The target was a bacterial mRNA interferase, a type of enzyme that cuts messenger RNA. The site spanned several strands and their neighbouring loops, and the binder was a nanobody, numbered here sequentially along its chain. All structures and binding outcomes were computer predictions, with nothing measured.

Target: MKKNWIYQRGDVYLVNLSPFVGSEQGGKRPVVVLQNNAGNFFSNTLIIAPMTSRNKRNLPTHCNVQVSHMEGESTVELEQIRTIDKARIISYIGKVKPEQMSEIEERIRVSLHMEIPVCETAC

Starting nanobody, the first baseline: QVQLVESGGGLVQPGGSLRLSCAASGFDDDNYSMGWYRQAPGKQRELVARFFAEDYTIYADSVKGRFTISGDNAKNTVYLQMNSLKPEDTAVYYCNAKGLGFHGPDYFEKYWGQGTQVTVSS

Predicted starting complex, target first:
């Protein structure tokens, strides 16, 4: 664990998600930090979503992203959100672009049933 | 002192196979990601494959299904199995090690091998 490191929302880390059970996305893989930066600073834990480079099920809770300094496309699995201790972190990989964090937020709203209502009449 | 040593290049017929190896030495820790790039004459160097972990590897679209990257973290070695080779795969293949870790958000050390020639010719 880096003593002077600042963890930020949108950071991507290589983590060890083992042990895991059943259909949980596990193993060593990248995760994106979803937690607000006050939480990132004061907590020993992060709220994250894992990423996959393989076999996409094309779920409405998936978001395809590009990570800085990483070539290729990765899929963020917003149905797999969880809390991890910072001790699970192996290394820093990069950041998701700010505009793609907005897309991730939309998929969080789908996954957690927090979609914003649309007013169809003049308010 | 970081060194990357490539091996396994050569001349092969279309449809053939080659296996490249890259061994890294001189790293102080295991916080790096290894990958393969290639450069054909007159073209820019492009990513072929990158190994982050057994469960997470990335491939260029042009090689998906034909090439497989694997790694042995205990030996700091990465392998590229190249199957169903085509003439357009002809290039110098470079091993790359990209330093990961807590060096700052924009700091990434990069190390390159000397390259190994792969020629696919009928």
């Amino acid at each position: 664990m880096k003593k002077n490191w600042i963890y930020q929302r949108g950071d991507v880390y290589l983590v060890n998600l083992s042990p895991f059970v059943g259909s949980e996305q596990g193993g060593k893989r990248p995760v994106v930090v979803l937690q607000n930066n006050a939480g990132n600073f004061f907590s020993n834990t992060l709220i994250i979503a894992p990423m996959t480079s393989r076999n996409k099920r094309n779920l409405p809770t998936h978001c395809n992203v590009q990570v800085s300094h990483m070539e290729g496309e990765s899929t963020v699995e917003l149905e797999q959100i969880r809390t991890i201790d910072k001790a699970r972190i192996i290394s820093y990989i990069g950041k998701v672009k700010p505009e793609q964090m907005s897309e991730i937020e939309e998929r969080i709203r789908v996954s957690l049933h927090m979609e914003i209502p649309v007013c169809e009449t003049a308010c | 002192q970081v060194q990357l040593v490539e091996s396994g290049g050569g001349l092969v017929q279309p449809g053939g196979s080659l296996r490249l190896s890259c061994a890294a030495s001189g790293f102080d820790d295991d916080n790096y990601s290894m990958g393969w790039y290639r450069q054909a004459p007159g073209k820019q160097r492009e990513l072929v494959a990158r190994f982050f972990a057994e469960d997470y590897t990335i491939y260029a679209d042009s090689v998906k299904g034909r090439f497989t990257i694997s790694g042995d973290n205990a030996k700091n070695t990465v392998y590229l199995q190249m199957n169903s080779l085509k003439p357009e795969d002809t290039a110098v293949y470079y091993c790359n090690a990209k330093g990961l870790g807590f060096h700052g958000p924009d700091y990434f050390e990069k190390y390159w091998g000397q390259g190994t020639q792969v020629t696919v010719s009928s």

The first variant changed the binder's glycine 104 to leucine in CDR3, where the glycine grazed the target's Trp5 and Tyr92. It was predicted to bind about as tightly as the baseline and was not kept. The leucine found no steady partner, so its extra bulk apparently offered little.

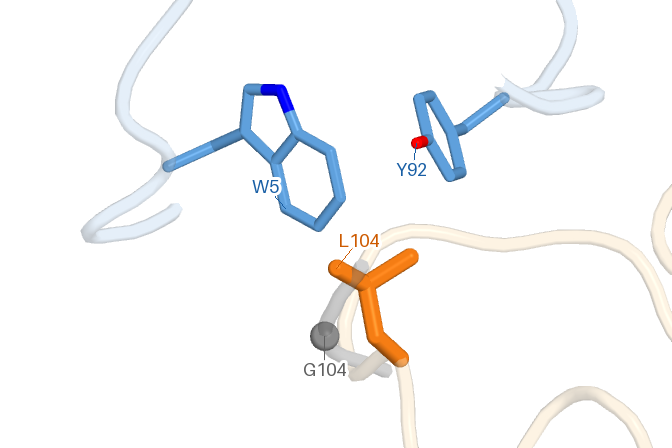
Glycine 104 to leucine near the target's Trp5 and Tyr92, with old side chains gray, new ones orange and target residues blue. Here and below, any dashes link polar atoms that lie close in one sampled model; only those that persist from model to model count as bonds in the text.

Next came tyrosine 56 to tryptophan, phenylalanine 102 to tryptophan and phenylalanine 108 to leucine. In CDR2, Tyr56 lay against the target's Arg29, Pro30, Met51, Thr52, Ser53 and Met70 and hydrogen-bonded to Ser74. In CDR3, Phe102 touched the target's Lys2, Trp5, Tyr13, Ile89, Ser91 and Tyr92, and Phe108 met His69, Tyr92 and Ile93. Predicted binding was greatly impaired, and no reliable pose emerged. Either tryptophan may have been too large for its surroundings.

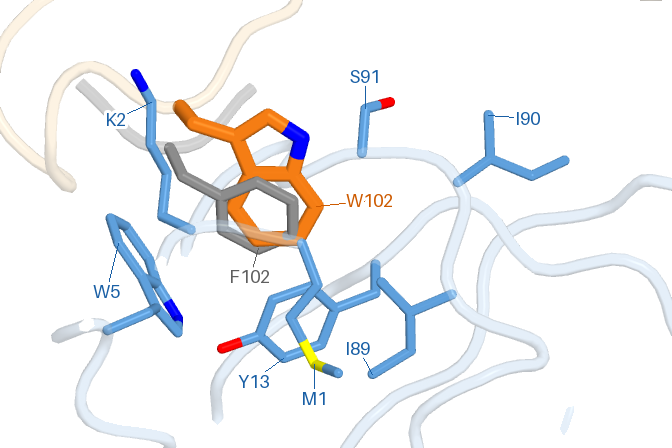
Phenylalanine 102 to tryptophan beside the target's Lys2, Trp5, Tyr13 and Ile89.

Another variant combined asparagine 31 to aspartate, glycine 104 to glutamate and aspartate 106 to asparagine. Asn31, in CDR1, rested on the target's Ser91, while Gly104 and Asp106 skimmed the surface. Computed affinity stayed about level, and the baseline stood. Asp31 only brushed the target and the other two lacked steady contacts, suggesting that charge mattered little there. The binder's Lys98 gained a salt bridge to the target's Glu71.

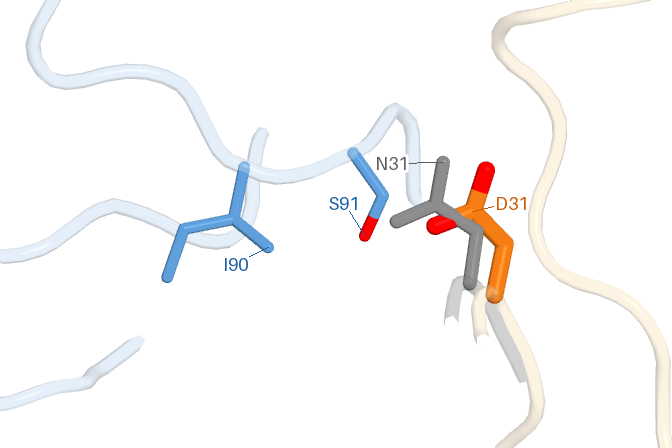
Asparagine 31 to aspartate beside the target's Ile90 and Ser91.

Tyrosine 56 to isoleucine replaced the ring lying against the target's Pro30 and Met51. This binder was predicted to be far weaker than the baseline and could not be placed with confidence. A branched side chain, though hydrophobic, probably could not fill the space of a flat ring.

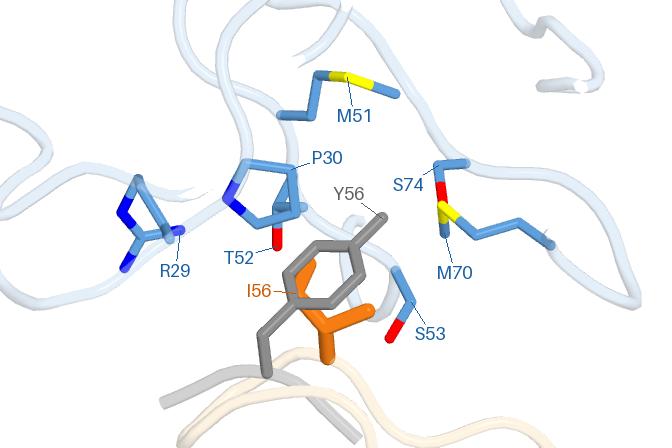
Tyrosine 56 to isoleucine among the target's Arg29, Pro30, Met51 and Ser74.

Tyrosine 56 to threonine was tried with leucine 100 to methionine and phenylalanine 108 to tryptophan. Tyr56 occupied its pocket, and both CDR3 residues touched the target's Ile93. The binder was expected to attach much less firmly, with no dependable pose. Losing the ring at 56 could explain this, although the other mutations may have contributed.

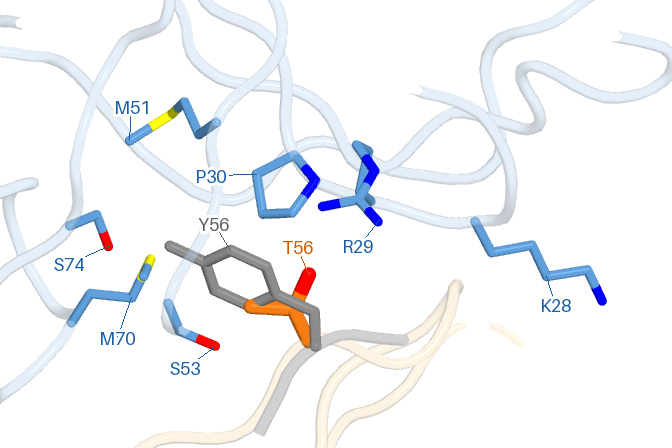
Tyrosine 56 to threonine near the target's Pro30, Met51 and Ser74, with the variant laid onto the earlier pose.

Phenylalanine 108 to isoleucine removed the ring touching the target's His69, Tyr92 and Ile93. Predicted affinity was roughly conserved, and the baseline stayed. The isoleucine made no lasting contact, while the binder's framework Tyr37 settled against the target's Glu71. The ring at 108 seemed dispensable here.

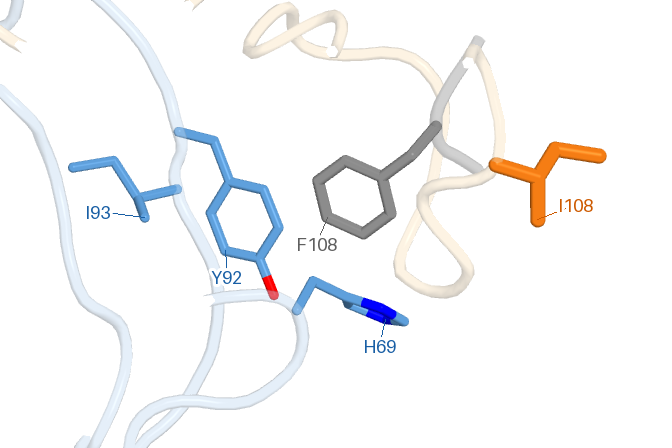
Phenylalanine 108 to isoleucine beside the target's His69, Tyr92 and Ile93.

Alanine 53 to serine, tyrosine 56 to phenylalanine and leucine 100 to isoleucine came together. The old residues touched the target's Lys28, the pocket around Pro30, and Ile93, respectively. This variant was predicted to bind far more tightly, and all three mutations entered the baseline.

The binder's new serine hydrogen-bonded to the backbone of the target's Lys28. Phe56 kept most of the ring contacts without the bond to Ser74, and Ile100 leaned on the target's Ser91, bonding to it through its own backbone. The binder's Asp55 also gained contacts with the target's Gly27 and Arg29. The added hydrogen bonds plausibly helped, but no single mutation could be credited.

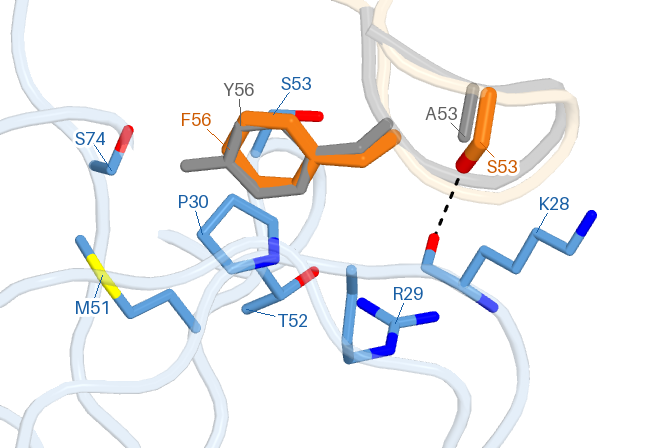
Tyrosine 56 to phenylalanine and alanine 53 to serine near the target's Lys28, Arg29, Pro30 and Met51.

Glutamate 54 to tyrosine, aspartate 55 to phenylalanine and threonine 57 to isoleucine altered CDR2. Glu54 grazed the target's Arg54, Asp55 hydrogen-bonded to its Lys28 and Arg29, and the Thr57 backbone bonded to its Ser53. The modelled complex showed weaker binding. Tyr54 found no steady partner and Ile57 kept the backbone bond. Phe55 touched the target's Phe20 and Gly27 but lost both hydrogen bonds, a likely cost.

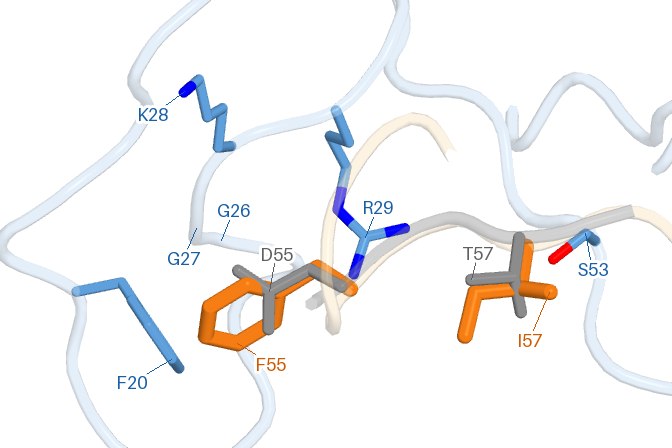
Aspartate 55 to phenylalanine and threonine 57 to isoleucine near the target's Phe20, Gly27, Lys28 and Ser53.

Glycine 101 to proline changed a residue that brushed the target's Ser91 and Tyr92. It lowered predicted affinity. The proline met the target's Trp5 and Tyr92, but the binder lost the Ile100 bond to Ser91, the Phe102 contact with Trp5 and a salt bridge from its Arg50 to Glu71. Proline's rigidity may have distorted the loop.

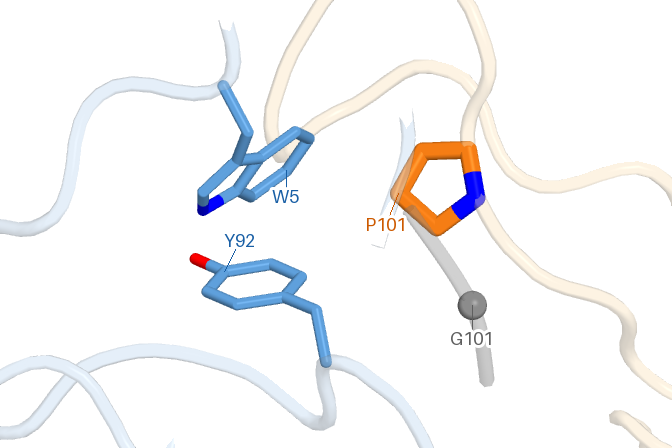
Glycine 101 to proline beside the target's Trp5 and Tyr92, with the old binder laid onto the new pose.

Isoleucine 100 to phenylalanine was joined by glycine 104 to alanine and phenylalanine 108 to alanine. The old residues met the target's Ser91, Trp5 (faintly) and His69, respectively. Predicted binding fell below the baseline. Phe100 touched the target's Leu14 and Ser91 without the backbone hydrogen bond, and neither alanine held a contact. The new packing perhaps failed to repay those losses.

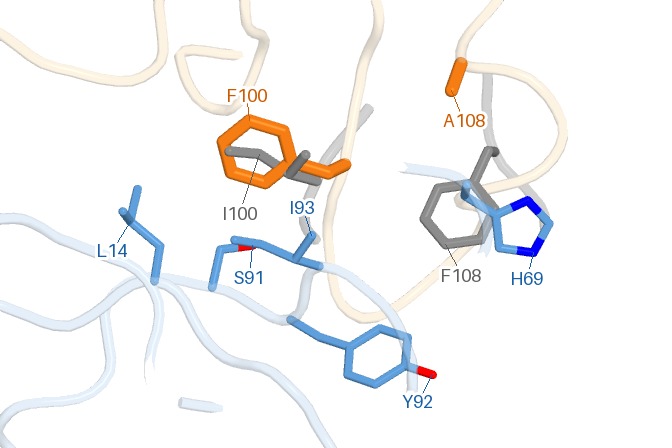
Isoleucine 100 to phenylalanine and phenylalanine 108 to alanine near the target's Leu14, His69 and Ser91.

The binder's serine 53 to valine mutation replaced the hydroxyl bonded to the backbone of the target's Lys28. The binder was expected to hold much less firmly, and its placement became uncertain. Alanine had been tolerated without a hydroxyl, so crowding by the branched valine probably mattered too.

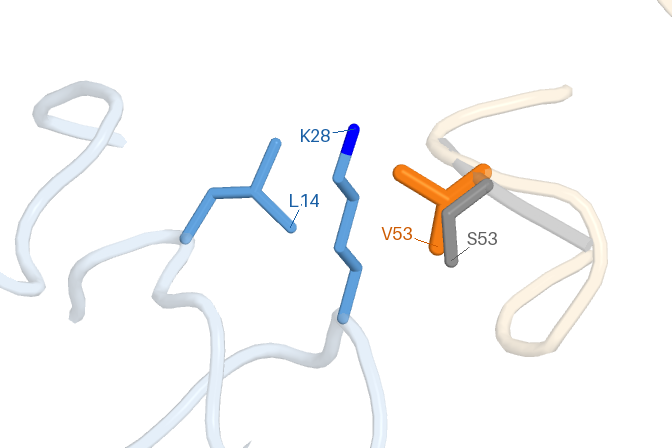
Serine 53 to valine beside the target's Leu14 and Lys28.

Histidine 103 to glycine removed a side chain that only grazed the target's Trp5. Computed affinity was essentially preserved, and the baseline remained. The glycine had no steady contact, and the binder's Asp55 and Ile100 each lost one. The histidine apparently contributed little.

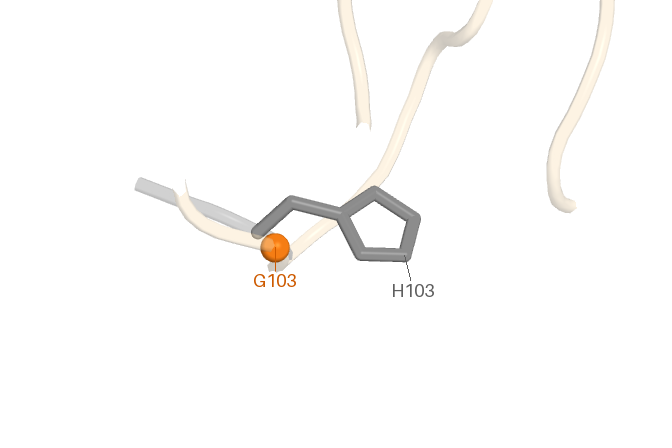
Histidine 103 to glycine, with no target residue close enough to draw.

Lysine 98 to arginine changed a CDR3 residue that hydrogen-bonded to the backbone of the target's His69. The variant was predicted to bind about as tightly and was not adopted. Arginine kept that bond, packed against His69 and reached the backbone of the target's Ile93. Either long, positive side chain seemed adequate.

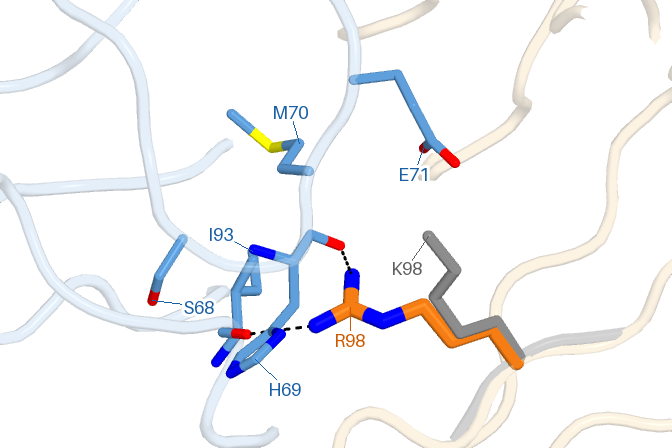
Lysine 98 to arginine near the target's His69, Glu71 and Ile93.

Phenylalanine 102 to glycine removed the ring nestled among the target's Lys2, Trp5, Tyr13 and Ile89. Predicted binding weakened. The glycine merely brushed the target's Trp5 and Tyr92, and the binder's Ile100 lost its bond to Ser91. The ring likely both covered this largely hydrophobic patch and steadied the loop.

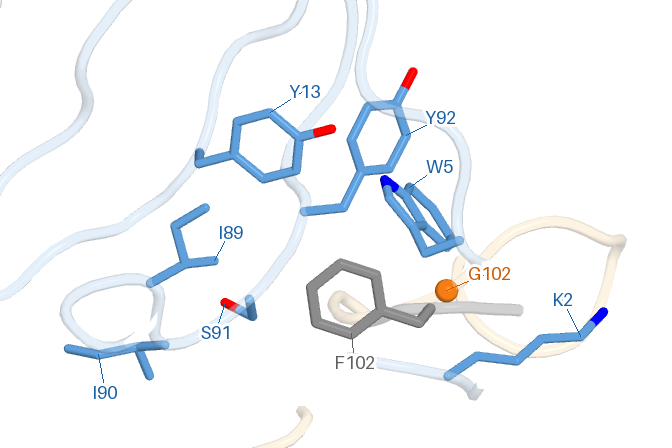
Phenylalanine 102 to glycine among the target's Lys2, Trp5, Tyr13 and Tyr92.

Phenylalanine 56 to valine, isoleucine 100 to valine and glycine 101 to glutamate were combined. Phe56 sat against the target's Pro30 and Met51, Ile100 held Ser91, and Gly101 skimmed Ser91 and Tyr92. Predicted affinity dropped sharply, leaving no trustworthy pose. This fitted a need for the ring at 56, though it did not isolate that effect.

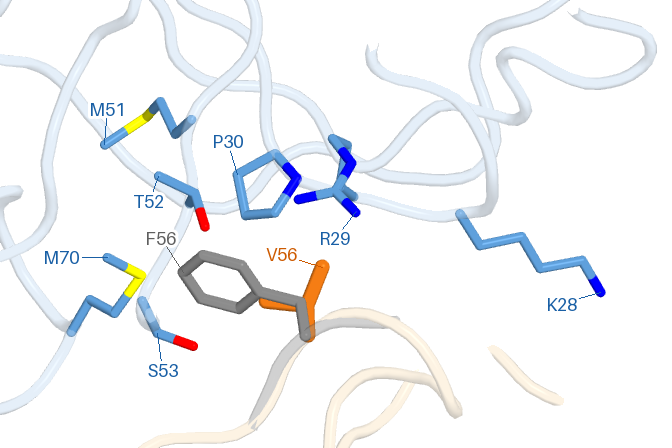
Phenylalanine 56 to valine near the target's Arg29, Pro30 and Met51, with the variant laid onto the earlier pose.

Proline 105 to valine, aspartate 106 to serine and phenylalanine 108 to glutamine followed. Phe108 rested on the target's His69, which the other two grazed, and Pro105 also brushed Trp5 and Tyr92. The binder was computed to be far weaker than the baseline. No replacement held a contact. Such modest losses hardly explained the drop, but the proline may have been shaping CDR3.

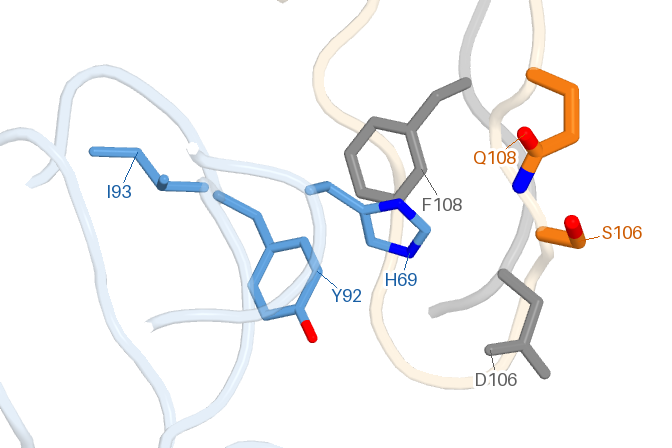
Phenylalanine 108 to glutamine and aspartate 106 to serine near the target's His69, Tyr92 and Ile93.

Lysine 98 to tyrosine came with phenylalanine 102 to tryptophan and proline 105 to valine. Lys98 bonded to the target's His69, Phe102 covered the patch around Trp5, and Pro105 lightly touched both. Much looser attachment was predicted. Tyr98 lost the hydrogen bond, Trp102 retained only the target's Lys2, and Val105 had no steady partner. CDR3 seemed to have lost several holds at once.

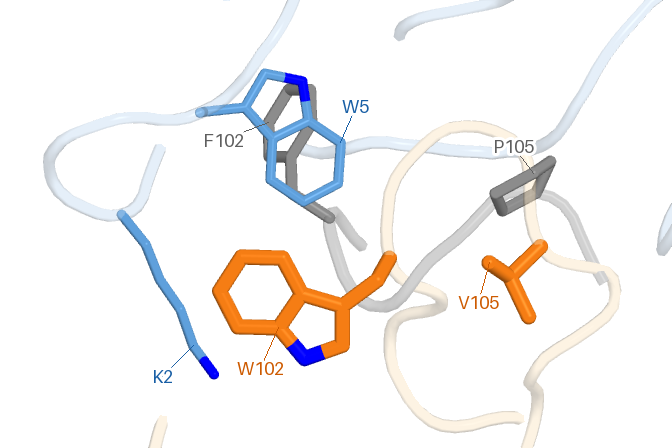
Phenylalanine 102 to tryptophan and proline 105 to valine near the target's Lys2 and Trp5, with the old binder laid onto the new pose.

Isoleucine 100 to histidine replaced the residue that leaned on and hydrogen-bonded to the target's Ser91. Predicted affinity improved, and this became the baseline. His100 bonded to the backbone of the target's Tyr92 through both its own backbone and its side chain. The binder's Asp106 gained a bond to His69 and its Tyr37 met Glu71, while Arg50 lost its salt bridge. A polar ring probably suited this exposed backbone better than a purely hydrophobic group.

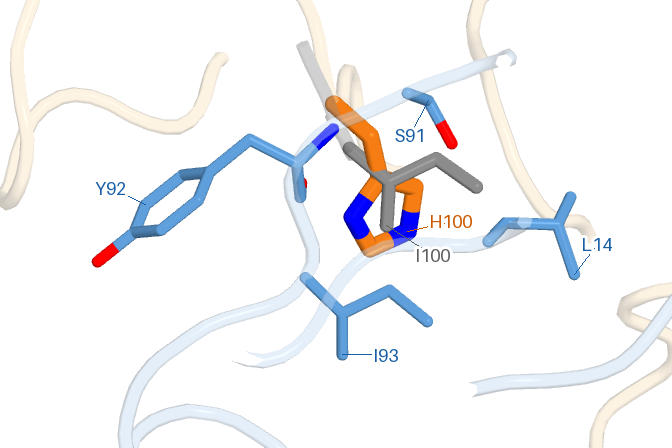
Isoleucine 100 to histidine near the target's Leu14, Ser91, Tyr92 and Ile93.

The best design thus carried alanine 53 to serine, tyrosine 56 to phenylalanine and leucine 100 to histidine. It had a confidently modelled interface and was predicted to bind far better than the starting nanobody.

Its sequence: QVQLVESGGGLVQPGGSLRLSCAASGFDDDNYSMGWYRQAPGKQRELVARFFSEDFTIYADSVKGRFTISGDNAKNTVYLQMNSLKPEDTAVYYCNAKGHGFHGPDYFEKYWGQGTQVTVSS

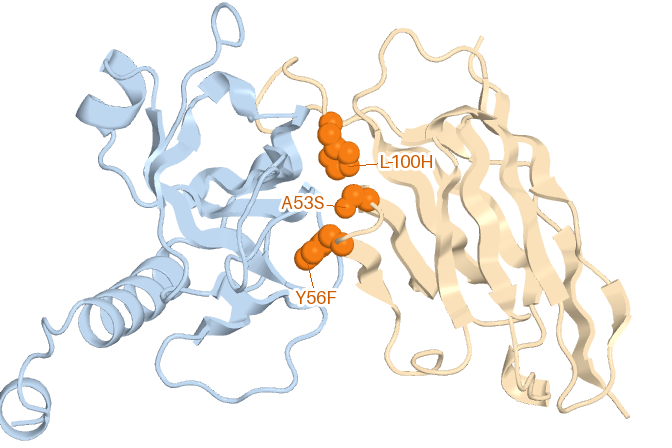
The final complex, with the target pale blue, the binder pale orange and side chains that differ from the start as orange spheres.

The predictions favored two aromatic anchors on the binder: phenylalanine or tyrosine at 56, against the target's Arg29 and Pro30, and phenylalanine at 102, among its Trp5, Tyr13 and Tyr92. Around these, they favored hydrogen bonds to the target's backbone, from a small serine at 53 and aspartate at 55 to Lys28, lysine or arginine at 98 to His69, and histidine at 100 to Tyr92. Binder positions 31, 103, 104 and 108 looked more forgiving.

They argued against isoleucine at 56, valine at 53, proline at 101 and glycine at 102. Tryptophan at either anchor, threonine or valine at 56, and loss of the binder's Pro105 also looked risky, although these appeared only alongside other mutations.